Client: The target is an S1 motif domain-containing protein from Streptomycetaceae, possibly just one domain of it: MGGLPEHPELWAFLEALARGEALSGTVAAIERFGVFVALDHGPAHPLFPGVGFITYPELAWQRFVKASGVVQVGQRVTCEFLQFDTGNLEARLSLRAMQPDPFQEFADRAAVGRNCAAR

The starting minibinder has 76 residues: QSYEELSDKKLKQLINEYKKFLQFILDNYYDKLSDEKKKSLEDVKKAIKENPNDDDYVFETLVDRIFAFPEYLYLQ

Co-folded model of the target and the binder:
Amino acid sequence: MGGLPEHPELWAFLEALARGEALSGTVAAIERFGVFVALDHGPAHPLFPGVGFITYPELAWQRFVKASGVVQVGQRVTCEFLQFDTGNLEARLSLRAMQPDPFQEFADRAAVGRNCAAR
Amino acid sequence: QSYEELSDKKLKQLINEYKKFLQFILDNYYDKLSDEKKKSLEDVKKAIKENPNDDDYVFETLVDRIFAFPEYLYLQ
Repeated sequence: MGGLPEHPELWAFLEALARGEALSGTVAAIERFGVFVALDHGPAHPLFPGVGFITYPELAWQRFVKASGVVQVGQRVTCEFLQFDTGNLEARLSLRAMQPDPFQEFADRAAVGRNCAAR
Repeated sequence: QSYEELSDKKLKQLINEYKKFLQFILDNYYDKLSDEKKKSLEDVKKAIKENPNDDDYVFETLVDRIFAFPEYLYLQ
């Protein structure tokens, strides 16, 4: 899978994304290792069915038995952009981040889950 | 080159990422964890060591045991 020289438009699109921004798309495939999302904007991925990728921990706060119980192929989703995975030319996404955090009291008591001054 | 081959490679990549995250937790936060969580992480290490070539089992074990406690996601 190529990098910048082979896919400059996709690289530029992903590089321009800001951590934490909301991205919308359609669930393109559910695999045993995660969920691919075809984003509404930007170039297609050269190999995977979507530029967006959600790992299973990022699907929901609650435990689940299978991903098809949380999302379905064809479903519209809005996710938080976590980071550009340059090795796979993909946008790592979180669906869980768009949901109310049931562990907010713990996170506040951990006092430091984030380095969150002006960030 | 096939989607199936790339999917297998991606599974192995994610296993490696989650093993690194396991090690990060062990190196930086282990002493702050409850006994239950300490035991769960030690059981993950043992399960992976005993079944190193079963990628689906290893992946499921890492996901189920580490991310059963979503507060770990705040440790990054």

What is the site like?

Consultant: The target offers an aromatic patch around F33, F48 and F53, bordered by charged residues, and another surface around P57, W61 and R63. Every structure and effect discussed here is predicted; none is measured.

Client: Binder S7, in helix 1, rests against target F33. Does S7->Q weaken binding, as my colleague thinks?

Consultant: No, predicted binding is stronger, and this mutant becomes the parent, the design that further mutations build on. Q7 keeps the contact and adds a hydrogen bond to target E31, which its longer reach probably allows.

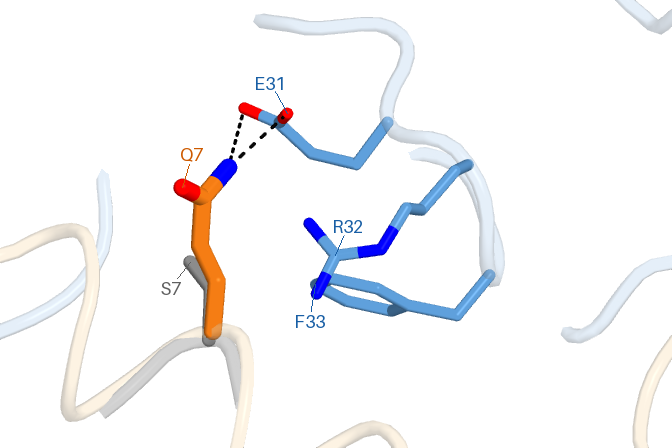
S7->Q beside target E31, R32 and F33, with the old side chain gray, the new one orange and target residues blue. Each close-up shows one of several predicted models, with close polar atoms joined by dashes; the description keeps to bonds found in a majority of the models.

Client: Binder A68, in helix 3, has no lasting target contact. Evaluate A68->D.

Consultant: Predicted affinity increases, and the mutation is kept. D68 forms a salt bridge with target R63, and binder D64 gains a backbone hydrogen bond to the same arginine. Charge pairing likely puts an idle position to work.

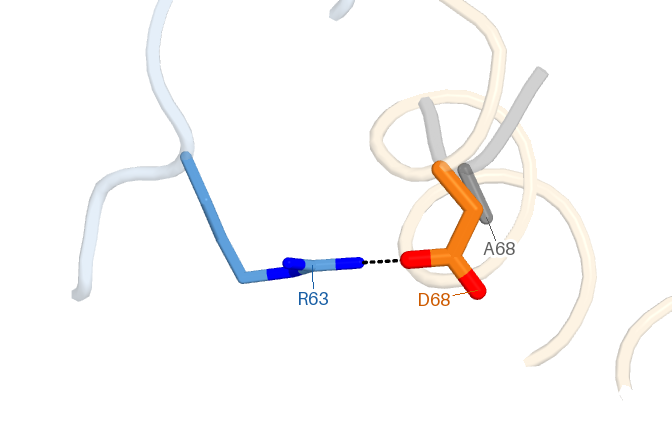
A68->D beside target R63.

Client: In this parent, binder Q7 lies against target F33. Is binding lower or higher after the reversal Q7->S?

Consultant: Neither; it is predicted to be essentially the same, so Q7 stays. Serine also touches F33, which suggests that glutamine's earlier advantage depends on context.

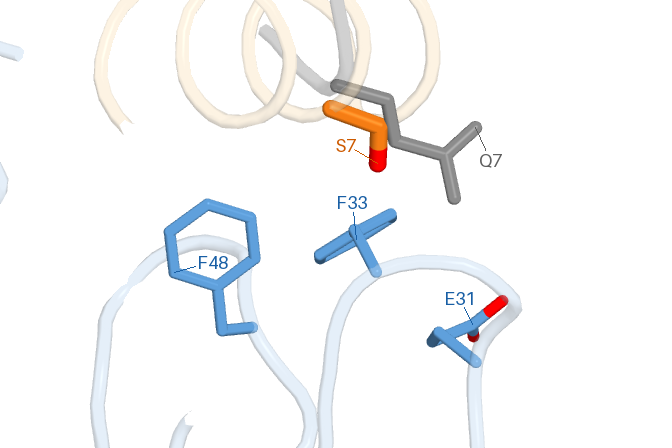
Q7->S with target E31, F33 and F48.

Client: Binder P70, in helix 3, contacts target W61 and F103 and has a backbone hydrogen bond to R96. Tell me whether P70->L improves affinity.

Consultant: No, modelled affinity drops sharply, and the parent stands. L70 meets target F106 instead, the binder shifts, and binder P71's position, here E71, loses target F103 while binder L73 loses target R96. The larger side chain apparently cannot fit this parent without disturbing its neighbors.

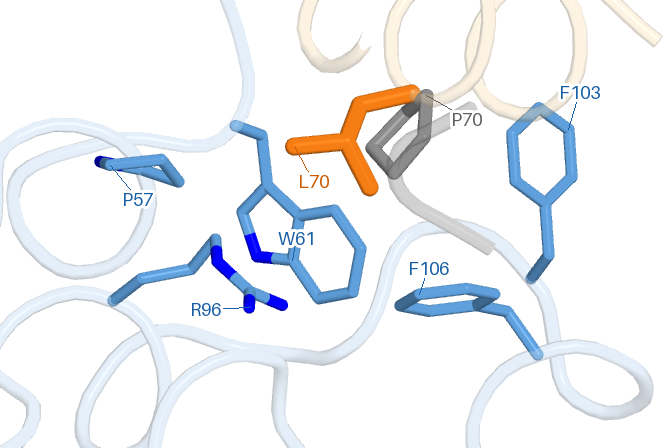
P70->L among target P57, W61, R96, F103 and F106.

Client: Binder K10 lies on the aromatic patch and pairs with target E90, binder E17 pairs with target R92, and binder F67 and P70 cover the surface around target P57 and W61. Is binding preserved, improved or reduced by K10->R + E17->L + F67->L + P70->A?

Consultant: Greatly reduced in the prediction, so the set is dropped. The mutant cannot be placed reliably on the target, and no single mutation can be blamed.

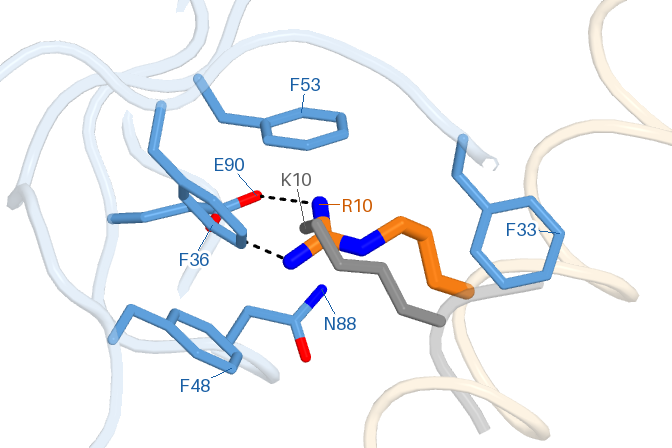
K10->R with target F33, F36, F48, F53, N88 and E90.

Client: Binder Q13, in helix 1, hydrogen-bonds to target D85 and N88. My colleague expects Q13->R to bind more poorly. Is that so?

Consultant: Yes, predicted binding is weaker, and Q13 stays. R13 keeps the bond to N88 and forms a salt bridge with D85. Those favorable-looking contacts do not explain the loss.

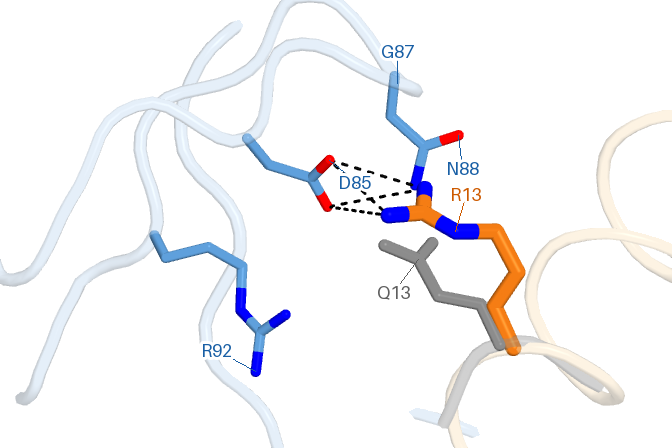
Q13->R near target D85, G87, N88 and R92.

Client: Evaluate Q13->Y, which replaces the same hydrogen-bonding glutamine.

Consultant: Computed affinity decreases, so the parent is unchanged. Y13 only grazes target D85, N88 and R92. The bulky ring probably gives up the amide's hydrogen bonds without packing well enough to compensate.

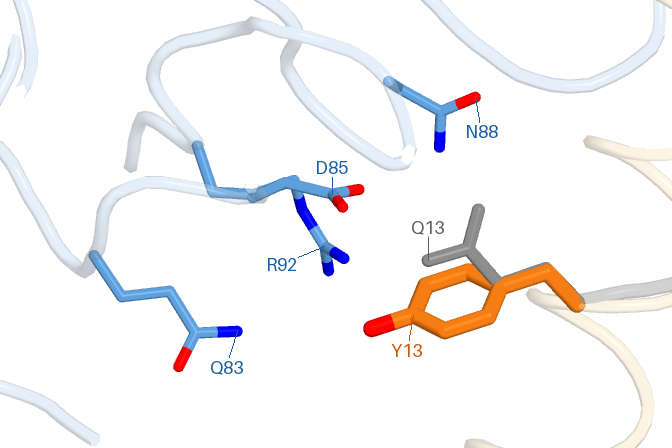
Q13->Y near target Q83, D85, N88 and R92.

Client: Binder K10 and L14 share target F33 and F53. Binder E71 touches target F103 and F106, and binder L73 touches target P57 and R96. Is binding lower or higher with K10->A + L14->G + E71->R + L73->I?

Consultant: Far lower by prediction, and the set is discarded. No dependable bound structure emerges. Stripping two side chains from the aromatic patch and putting glycine in a helix could both hurt, but neither effect is isolated.

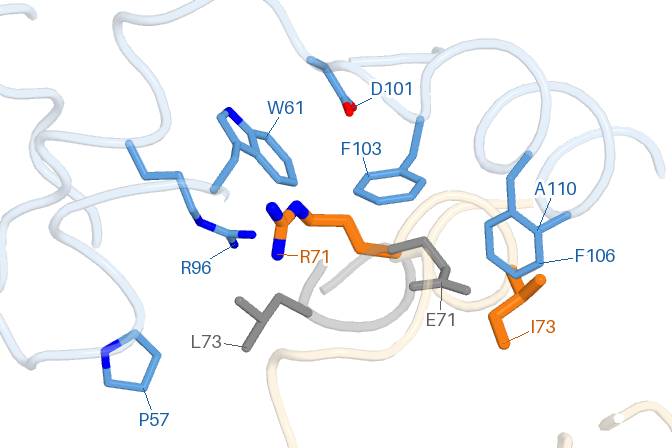
E71->R + L73->I, overlaid on the parent's pose, with target P57, W61, R96, F103 and F106.

Client: Binder F67, in helix 3, nestles against target P57, Q62, R63 and F64. Does F67->K improve affinity?

Consultant: No, predicted affinity falls steeply, so F67 remains. K67 still touches target R63 and F64 and hydrogen-bonds to the F64 backbone, but loses P57 and Q62. One polar bond seems a poor trade for a broad hydrophobic ring.

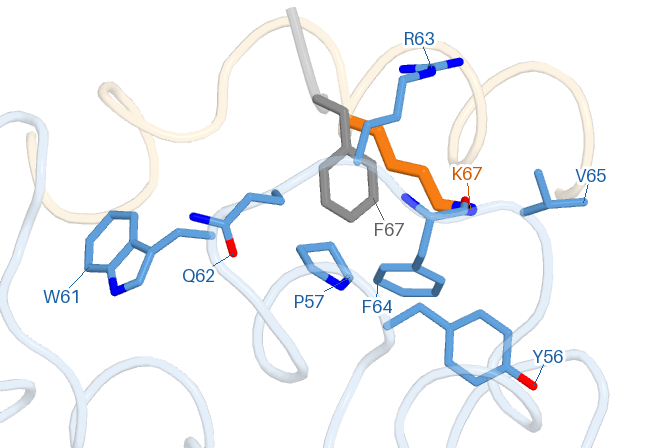
F67->K among target P57, Q62, R63 and F64.

Client: Binder E17, in helix 1, makes a salt bridge with target R92. Does E17->K preserve, improve or reduce binding?

Consultant: It greatly reduces modelled binding and is not kept. K17 puts a positive charge beside R92, likely turning attraction into repulsion. Farther away, binder Y74 also loses its hold on target E58.

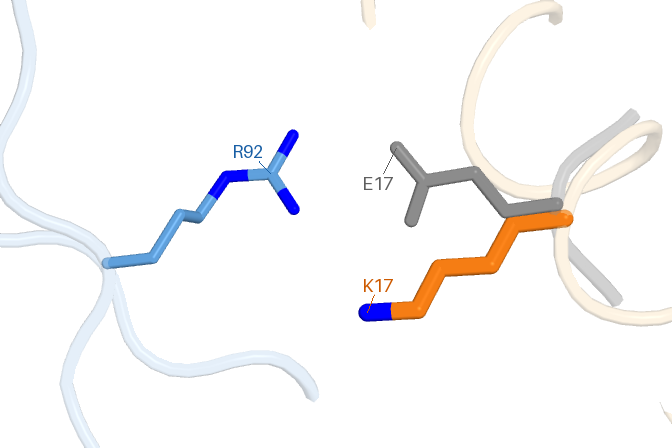
E17->K beside target R92.

Client: Binder K32 has no stable target contact, binder F59 touches target F33, and binder E71 touches target F103 and F106. The binder's loop residue Y74 hydrogen-bonds to target E58, S94 and R96. Is K32->E + F59->H + E71->P + Y74->H weaker, as my colleague suspects?

Consultant: No, it is predicted to bind more strongly and becomes the parent. E32 makes no steady contact, H59 touches target F33 and Y56, P71 keeps target F103, and H74 merely brushes target W61 and R96. The contacts do not readily explain the gain, and the credit belongs to the set.

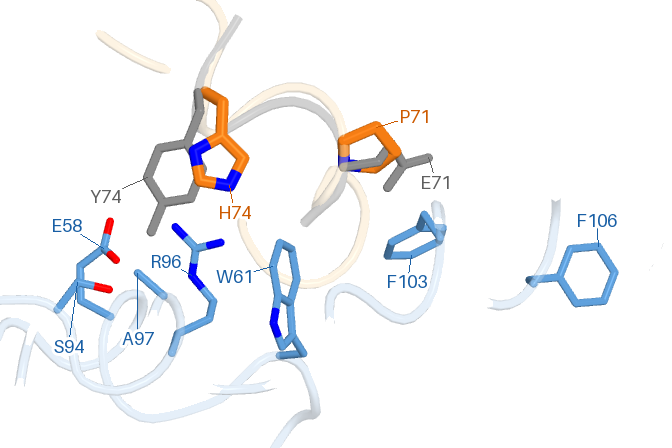
Y74->H + E71->P with target E58, W61, S94, R96, F103 and F106.

Client: Binder P70 sits against target W61 and F103 in this parent. Evaluate P70->L here.

Consultant: Predicted affinity increases, and L70 is carried forward. It packs against target P57, W61 and R96, while binder H74 gains a hydrogen bond to target E58. The mutation that was so costly earlier now helps. Presumably the four intervening mutations, perhaps the nearby ones at 71 and 74, let leucine settle in.

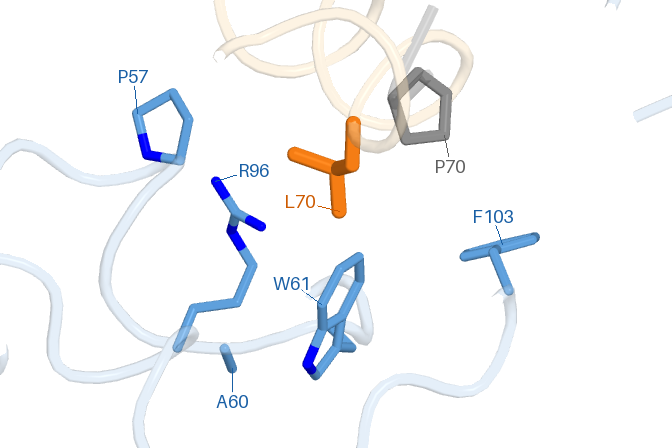
P70->L among target P57, A60, W61, R96 and F103.

Client: Binder L14 contacts target F33 and F53, and binder Y18 contacts target P57. Binder D56 and D64 pair with target R32 and R63, respectively. Is binding lower or higher after L14->N + Y18->W + D56->T + D64->K?

Consultant: Much lower, as computed, so the parent stays. N14 hydrogen-bonds to the target's F33 backbone, W18 touches target T55 and P57, T56 hydrogen-bonds to target R32, and K64 hardly reaches target R63. Losing two salt bridges along with leucine's packing is a plausible combined cause.

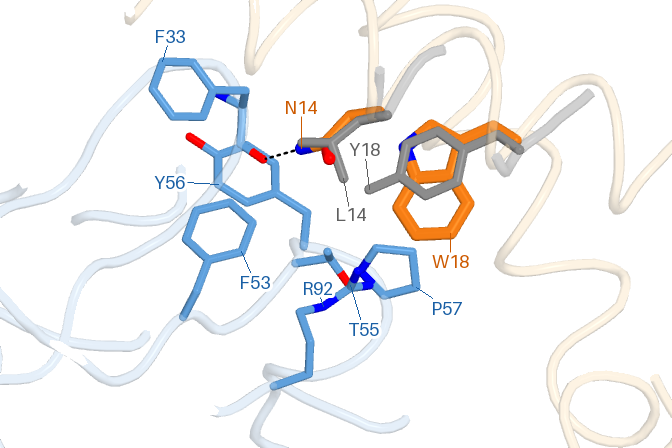
L14->N + Y18->W with target F33, F53, T55 and P57.

Client: Binder L11 skims target R32 and F33, and binder Y72 touches target C116 and bonds to its backbone. With L14 and D64 placed as before, is binding preserved, improved or reduced by L11->R + L14->V + D64->G + Y72->W?

Consultant: Predicted binding is heavily reduced, and none is kept. R11 brings positive charge near target R32, which loses its salt bridge to binder D8. V14 loses target F33, G64 cannot pair with the charge of target R63, and W72 moves to target F106. Any of these may contribute.

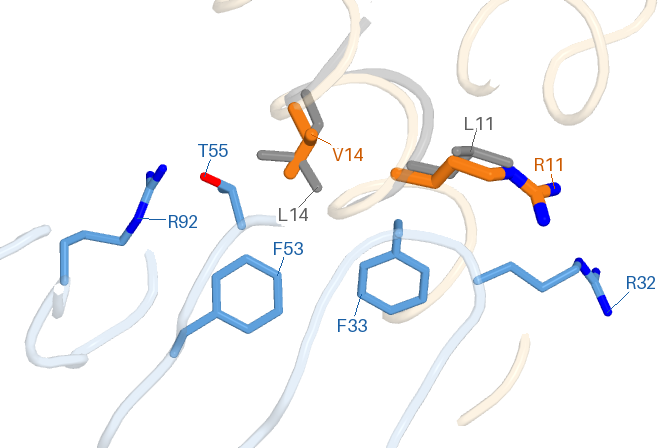
L14->V + L11->R with target R32, F33, F53, T55 and R92.

Client: Binder K10 lies across target F33, F36, F48 and F53 and pairs with E90. Does K10->R alone improve affinity?

Consultant: No, expected affinity is steady, and K10 stays. R10 retains target F33, F53 and E90, trades F36 and F48 for N88, and sits near the like charge of target R92. Either long, positive side chain seems to serve, so this mutation alone is unlikely to explain the loss in the earlier set containing it.

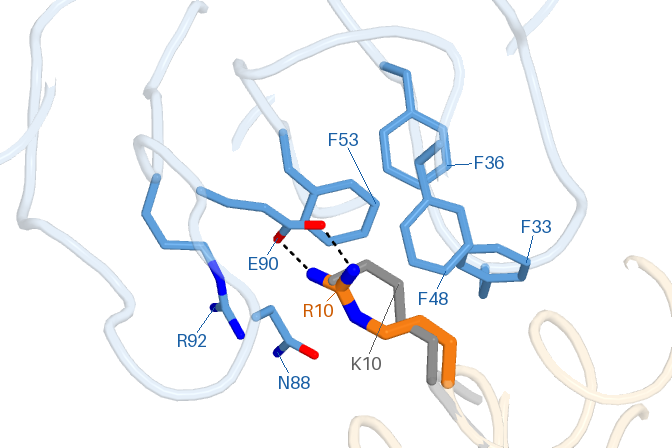
K10->R among target F33, F36, F48, F53, N88, E90 and R92.

Client: Binder E32, in helix 1, now touches target A117. My colleague thinks E32->V weakens binding. Do you agree?

Consultant: No, predicted binding is comparable, and the parent keeps E32. V32 has no persistent target contact, so the contact with A117 probably matters little.

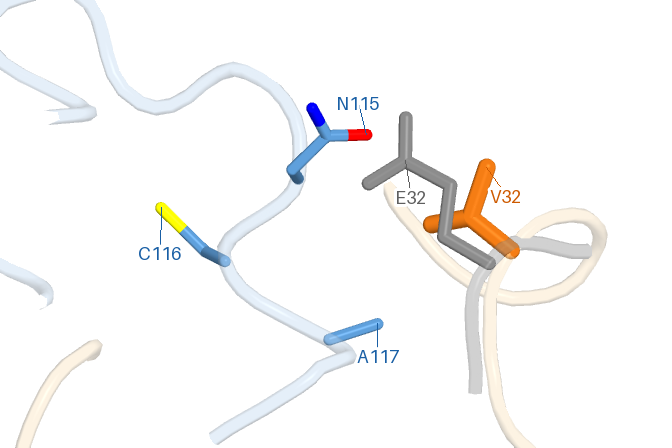
E32->V near target N115, C116 and A117.

Client: Binder L70 rests on target P57, W61 and R96. Evaluate L70->I.

Consultant: There is no discernible effect on computed affinity, and L70 remains. Isoleucine meets the same three residues, suggesting that hydrophobic bulk matters more here than where the side chain branches.

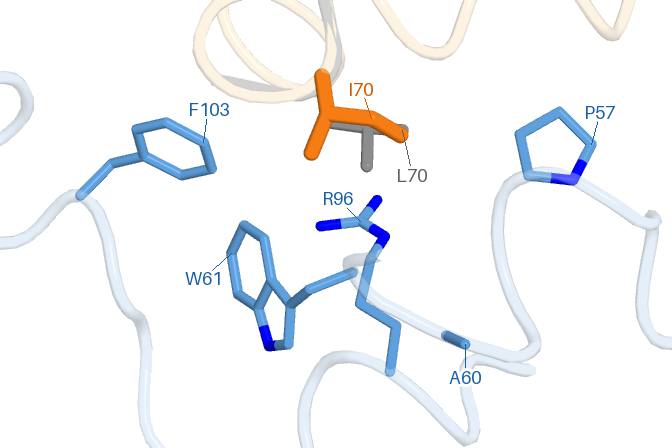
L70->I among target P57, A60, W61, R96 and F103.

Client: Binder Q7 hydrogen-bonds to target E31 and touches F33. Is binding lower or higher after Q7->A?

Consultant: Neither; the prediction is about the same, and Q7 is retained. A7 keeps target F33, and binder Y3 gains packing against target E31. The lost hydrogen bond appears dispensable or compensated.

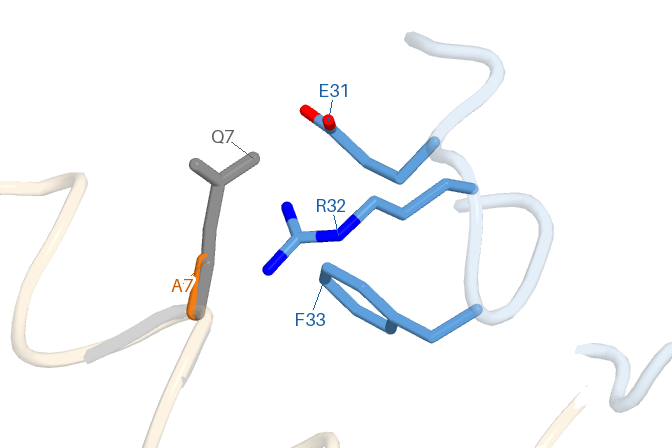
Q7->A beside target E31, R32 and F33.

Client: Which design is best overall?

Consultant: The one carrying S7->Q + K32->E + F59->H + A68->D + P70->L + E71->P + Y74->H. Its interface is confidently modelled, and it is predicted to bind far better than the start: QSYEELQDKKLKQLINEYKKFLQFILDNYYDELSDEKKKSLEDVKKAIKENPNDDDYVHETLVDRIFDFLPYLHLQ

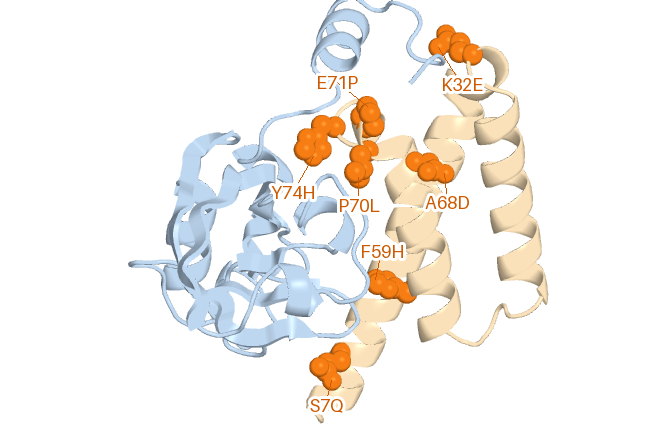
The final complex, with the target pale blue, the binder pale orange and side chains that differ from the start as orange spheres.

Client: What does this target want from a binder?

Consultant: On binder helix 1, the predictions favor lysine or arginine at 10, spanning the aromatic patch to target E90, and an acid at 17 facing target R92. Glutamine at 13 does better than arginine or tyrosine. Leucine at 14 looks useful, though it is only ever changed alongside other residues. Positions 7 and 32 are more tolerant.

On helix 3, they favor phenylalanine at 67, an acid at 68 for target R63, and leucine or isoleucine at 70 against target P57 and W61, provided the surrounding sequence accommodates it. Acids at 56 and 64 may also help. They argue against lysine at 17 or 67, and more tentatively against positive charges facing target R32 and R63 or smaller side chains on the aromatic patch.